# Designing a minibinder against YlqD

A phenylalanine side chain projects from a helix of the YlqD protein, offering an aromatic surface to a 65-residue minibinder. All structures and binding effects here are computed, and would take experiments to confirm.

Target sequence: MQIIKKVLIKQIVTEKSKEKLRNSFNDHKKRLEQECQQLRFEQRKLENKRNMSKQELSQRFQQEIKNRKEKMKLVDFKIEQLDILETGSEITEKEVEALVEVKEGSHWDKIMEESAIVIEDDVVTRIDE

Starting binder: NEEEEISEEEFIRLLKIEIEALKNSENSPAFKLSVLKMIMKLAEGNPKLMKLAHKYFSALMFLDQ

Folding the sequences together gives this model.
Amino acid sequence: MQIIKKVLIKQIVTEKSKEKLRNSFNDHKKRLEQECQQLRFEQRKLENKRNMSKQELSQRFQQEIKNRKEKMKLVDFKIEQLDILETGSEITEKEVEALVEVKEGSHWDKIMEESAIVIEDDVVTRIDE
Amino acid sequence: NEEEEISEEEFIRLLKIEIEALKNSENSPAFKLSVLKMIMKLAEGNPKLMKLAHKYFSALMFLDQ
């Protein structure tokens, strides 16, 4: 009889994986910055062509820009924590599901024990069943 | 003084609760940041709590990717 068991995907922190994550976070910030610039440009276009007041347009665009700036601050915090994270640490990325065989004679404690797949620089280096 | 010092046990309980709030997509980025800053402030100056916080921040590193 097979049952579903949750398995943790753990990443080993290396200088290479830190750099990959840092680049991903910086790219995200860059996209958010570009979105803010686009919003400001679109605001100016509408102010020149619409009956809507400048105050109404400013409020709408300022809220959208504020949302992006708040996201950028969250990304900055992630970068700050990433920079102080110790190499060699295991961090849990996500959970996946696996099928586990249960039969007469199975050790229940081992079946219920948390399983993990440990990845280092895209290589599975350990499996804790 | 409970308000100034938090035990490891209480801190772990707080982390487990707040991690669920961080995973909730309905919570704003500003709220998530305020939660994270609160956690770091509580752990400030305590190496054991800082290590615990960083162990649980793994969910943060992969959120909203």

Each step makes replacements in the baseline, the best binder so far.

Step 1. Pro29 to Tyr, Ser58 to Leu and Leu60 to Lys leave predicted affinity about the same. Tyr29 keeps proline's contacts with target Glu70 and Lys71 and adds Leu74. Leu58 trades a hydrogen bond to the target's Thr92 backbone for packing against Gln81 and Leu85, while Lys60 loses target Lys78. Gains and losses may cancel, and the baseline stays.

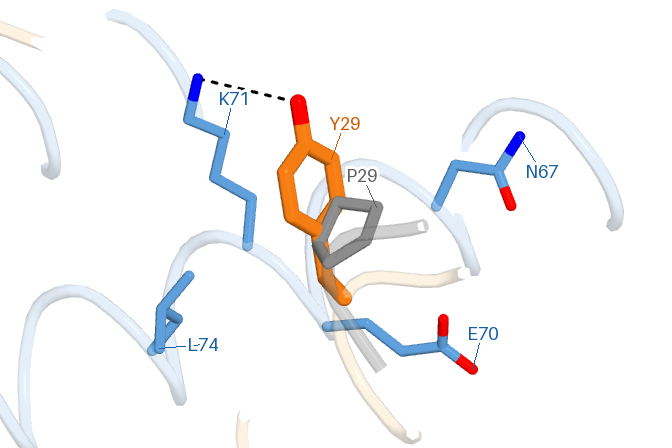
Pro29 to Tyr near target Glu70, Lys71 and Leu74, with the old side chain gray, the new orange and target residues blue. These views use one predicted model apiece and draw its polar contacts as dashes; the discussion ignores those that don't recur across predictions.

Step 2. With Leu33 to Phe and Leu63 to Gln, the modelled interaction gets much weaker. Leu33, on the binder's second helix, normally nestles against target Lys73, Leu74 and Phe77. A ring may be too bulky there, but the variant has no reliable pose to check.

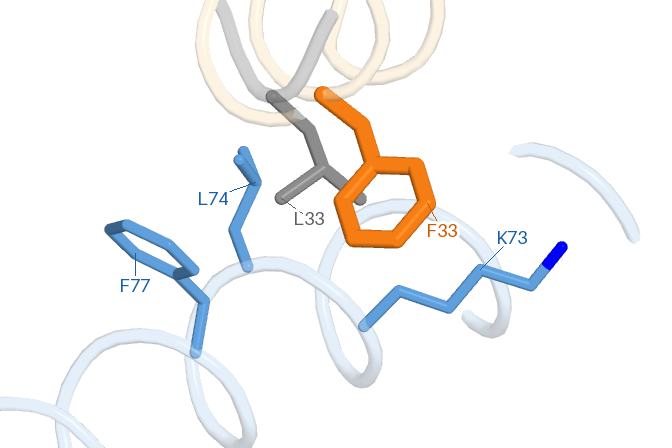
Leu33 to Phe beside target Lys73, Leu74 and Phe77.

Step 3. Pro29 to Phe, Leu33 to Lys and Phe62 to Tyr give far lower predicted affinity. The variant cannot be placed confidently. Lys33 would bring charge to a largely nonpolar patch, and Tyr62 a hydroxyl near target Leu21 and Ile91, so either could be costly.

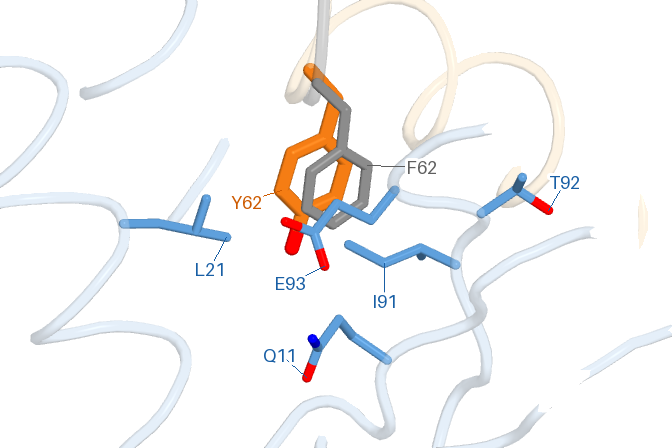
Phe62 to Tyr among target Gln11, Leu21, Ile91 and Glu93.

Step 4. After Phe57 to Tyr and Ser58 to Asp, predicted affinity is lower. In the baseline's third helix, Phe57 lies against target Phe77 and Gln81, and Ser58 bonds to the target's Thr92 backbone. The added polarity may suit this surface poorly, though the new geometry is uncertain.

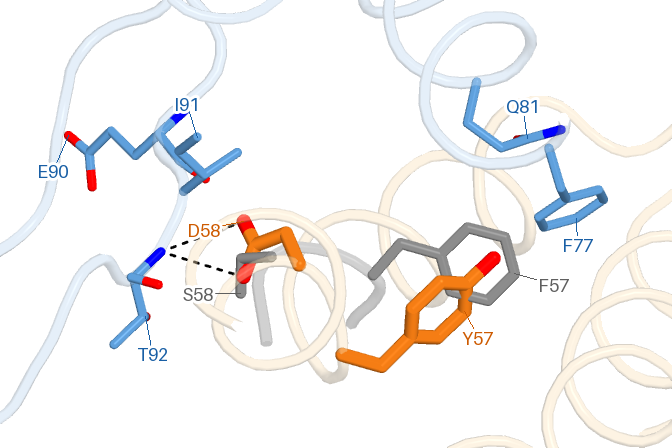
Ser58 to Asp and Phe57 to Tyr near target Phe77, Gln81 and Thr92.

Step 5. Leu36 to Tyr, Phe57 to Met and Met61 to Gly weaken the modelled interaction. Binder Leu36 and Phe57 both cover target Phe77, while Met61 reaches target Phe25, Gln81 and Leu82. Glycine removes that side chain and loosens the backbone, but without a dependable pose the cause stays open.

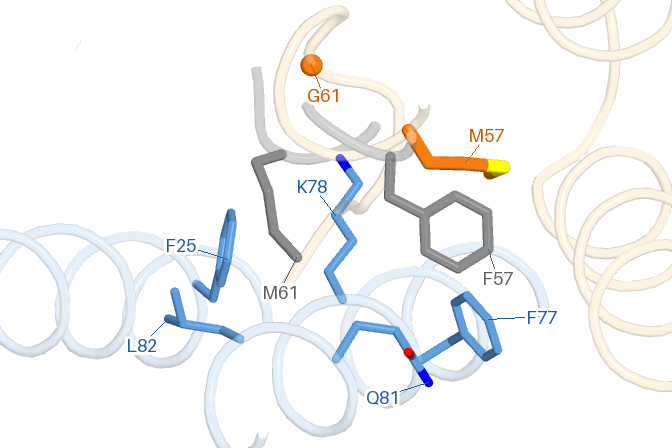
Met61 to Gly and Phe57 to Met, overlaid on the earlier pose, near target Phe25, Phe77 and Gln81.

Step 6. Leu36 to Ile, Ser58 to His and Met61 to Val lower predicted affinity sharply. No clear arrangement emerges. Isoleucine and valine branch close to the backbone and may fit poorly against target Phe77 and Leu82, respectively, while histidine replaces the small hydroxyl beside target Thr92.

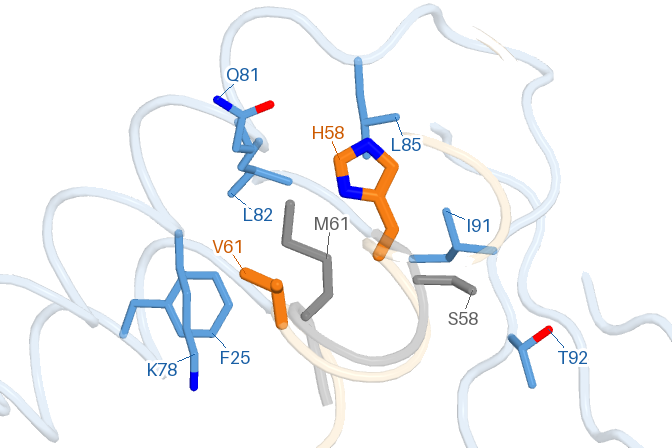
Met61 to Val and Ser58 to His near target Phe25, Leu82 and Thr92.

Step 7. With His54 to Leu, Leu63 to Trp and Asp64 to Tyr, the modelled interaction gets stronger. The pose shifts. In the binder's tail, Trp63 takes over the target patch of Gln11, Leu21, Ile91 and Glu93, and Phe62 moves toward target Phe25 and Gln81. The Tyr64 backbone inherits Leu63's hydrogen bond to target Lys78. Leu54 gives up histidine's bond to target Gln81 and only grazes Leu85. Broader aromatic packing plausibly outweighs that loss, and all three replacements enter the baseline.

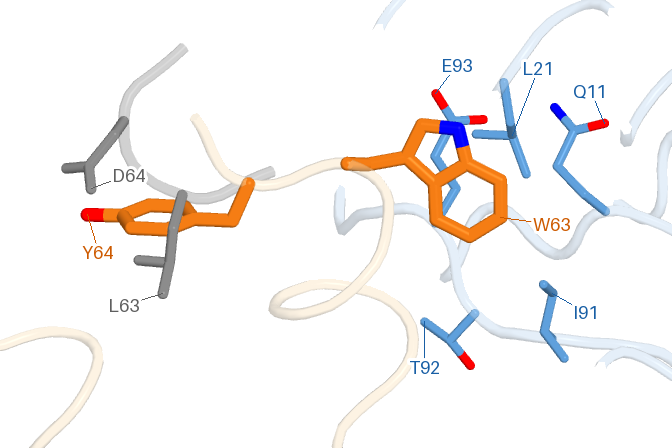
Leu63 to Trp and Asp64 to Tyr near target Gln11, Leu21 and Ile91, with the old binder overlaid on the new pose.

Step 8. Leu36 to Val and Leu60 to Tyr result in lower predicted affinity. Val36 still meets target Phe77, and the Tyr60 backbone gains a hydrogen bond to target Lys78. These contacts do not explain the decline, although valine's poorer helix preference might contribute.

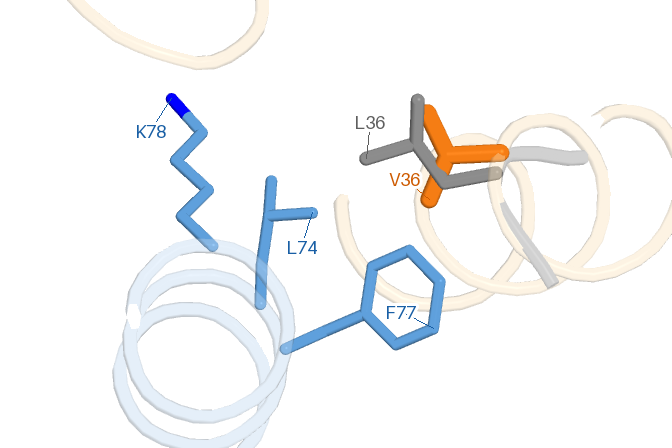
Leu36 to Val beside target Leu74, Phe77 and Lys78.

Step 9. Pro29 to Glu, Lys37 to Met and Ser58 to Thr make the modelled interaction far weaker. Placement is unreliable, but Glu29 could be repelled by target Glu70, against which proline rests. The other replacements alter side chains touching target Phe77 and Thr92.

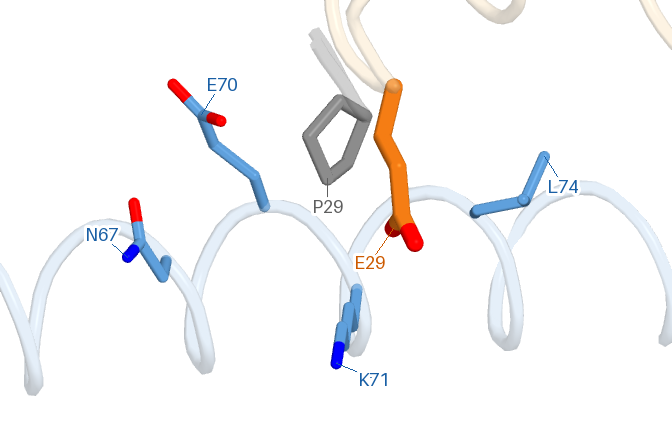
Pro29 to Glu near target Asn67, Glu70 and Lys71.

Step 10. For Pro29 to Arg, Lys32 to Val and Lys37 to Trp, predicted affinity is much lower. Binder Lys32 only brushes target Leu74, so disturbed packing at Pro29 or crowding of target Phe77 by Trp37 seems likelier. No trustworthy pose settles the question.

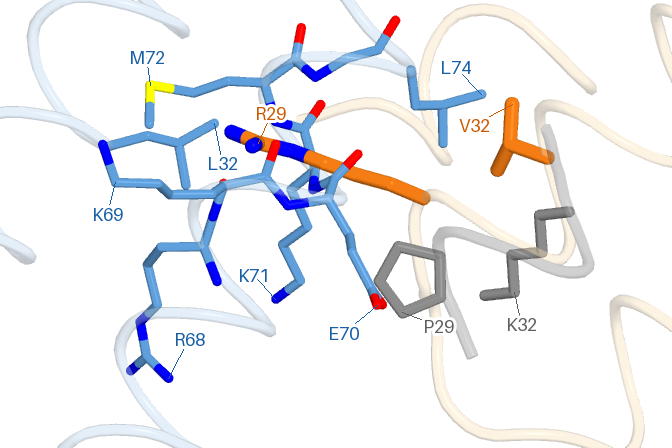
Pro29 to Arg and Lys32 to Val, overlaid on the earlier pose, near target Glu70, Lys71 and Leu74.

Step 11. Pro29 to Ala, Met61 to Leu and Phe62 to Trp greatly weaken the modelled interaction. Baseline Phe62 is surrounded by target Leu21, Phe25, Gln81, Leu82, Leu85 and Ile91. A second tryptophan beside binder Trp63 may overfill this region, though the variant's position is unresolved.

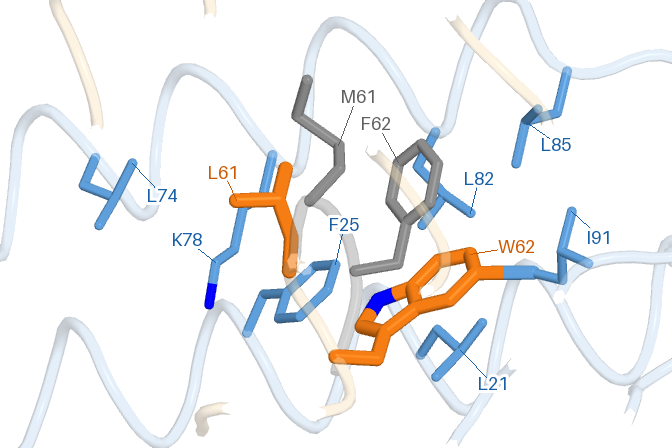
Phe62 to Trp and Met61 to Leu among target Leu21, Phe25, Leu82 and Ile91.

Step 12. Following Leu33 to Phe, Leu54 to Met and Gln65 to Met, predicted affinity is far lower. Binder Leu54 and Gln65 hardly reach the target, whereas Leu33 is well packed. As in step 2, Phe33 comes without a convincing pose, which suggests a size limit without isolating it.

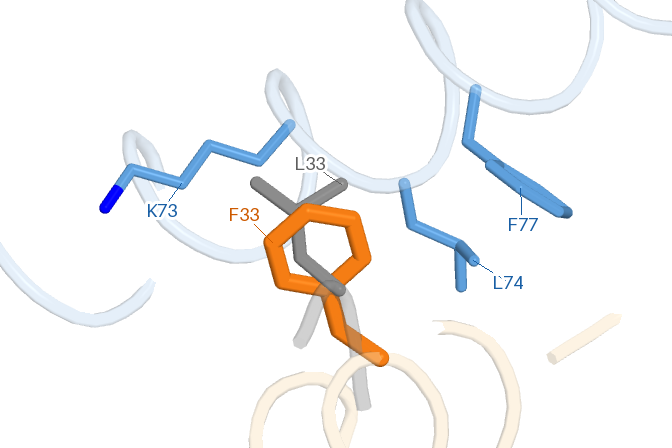
Leu33 to Phe against target Lys73, Leu74 and Phe77.

Step 13. Leu36 to Phe and Lys55 to Glu give higher predicted affinity. Phe36 keeps target Phe77 and adds Leu74, plausibly covering this nonpolar face more fully. Binder position 55 makes no lasting contact before or after. The pose shifts again: Met61 moves to target Lys94 and Glu95, Trp63 to the Phe25 and Leu82 pocket, and Tyr64 to the Gln11 and Leu21 patch. Both replacements are carried forward.

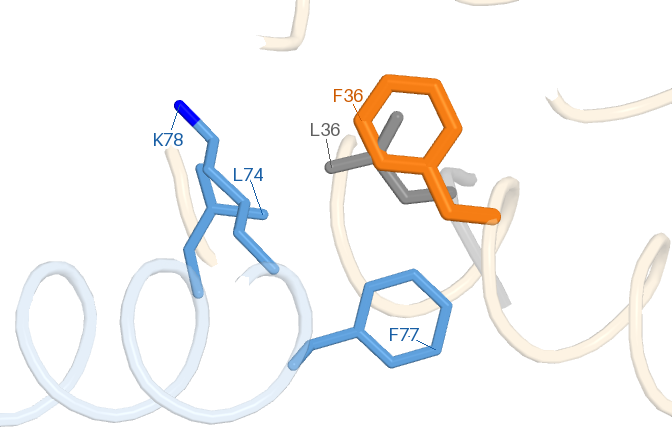
Leu36 to Phe beside target Leu74, Phe77 and Lys78.

Step 14. With Lys37 to Gln, Met61 to Leu and Trp63 to Lys, the modelled interaction gets much weaker. Trp63 fills the target pocket lined by Phe25, Leu82, Leu85 and Ile91. Swapping its ring for a charge is a likely cause, although no credible pose is available.

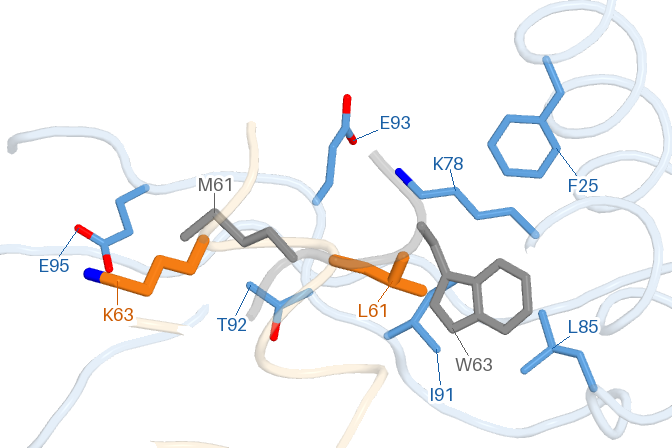
Trp63 to Lys and Met61 to Leu, overlaid on the earlier pose, near target Phe25, Leu85 and Ile91.

Step 15. Lys37 to His, Met50 to Arg and Tyr64 to Asn leave predicted affinity far lower. In a shifted pose, His37 retains target Phe77, but Arg50 loses target Ile84. Asn64 leaves the target's Leu21 and Ile91 patch and merely skims Lys78. Lost nonpolar packing at both places probably contributes.

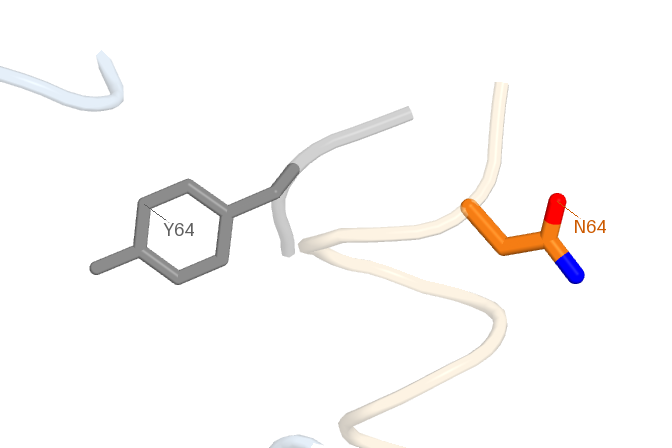
Tyr64 to Asn, with the old binder overlaid on the new pose and no target residue close enough to draw.

Step 16. Lys51 to His, Met61 to His and Gln65 to Glu strengthen the modelled interaction. His51 exchanges a salt bridge with target Glu86 for a hydrogen bond and packing against Ile84 and Glu86. Glu65 forms a salt bridge with target Lys78, where glutamine offered a backbone hydrogen bond. His61 sheds methionine's contacts and scarcely meets the target, so the gain may come from the other two replacements. All three are kept.

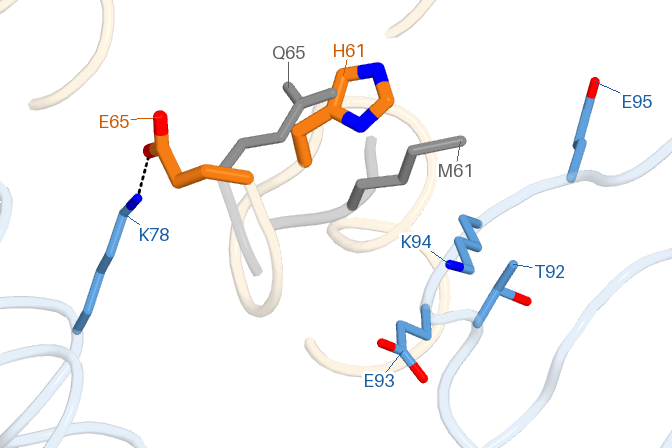
Met61 to His and Gln65 to Glu near target Lys78, Thr92, Lys94 and Glu95.

The best design combines steps 7, 13 and 16, with a confidently modelled interface and far higher predicted affinity than the start.

Final binder: NEEEEISEEEFIRLLKIEIEALKNSENSPAFKLSVFKMIMKLAEGNPKLMHLALEYFSALHFWYE

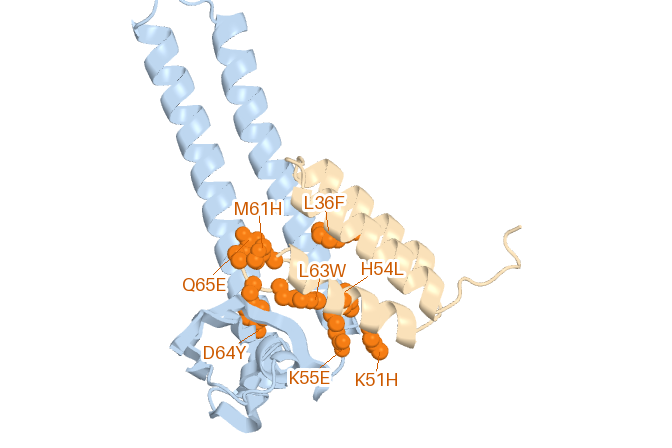
The final complex, with the target pale blue, the binder pale orange and side chains that differ from the start as orange spheres.

Against YlqD, the predictions favor nonpolar cover for target Leu74 and Phe77, supplied by binder Leu33 and Phe36 with support from Lys37 and Met40. They also favor an aromatic tail: Phe62 against target Phe77 and Gln81, Trp63 in the target's Phe25 pocket, and Tyr64 over target Leu21 and Ile91. Binder Met50, His51 and Leu54 cover target Ile84. Polar partners complete the interface, with binder His51, Ser58 and Glu65 meeting target Glu86, the Thr92 backbone and Lys78, respectively.

The predictions disfavor designs with a ring or charge at binder position 33, valine or isoleucine at 36, or strongly polar side chains in place of Met50, Trp63 or Tyr64. Because every step combines replacements, these preferences for single positions remain inferences.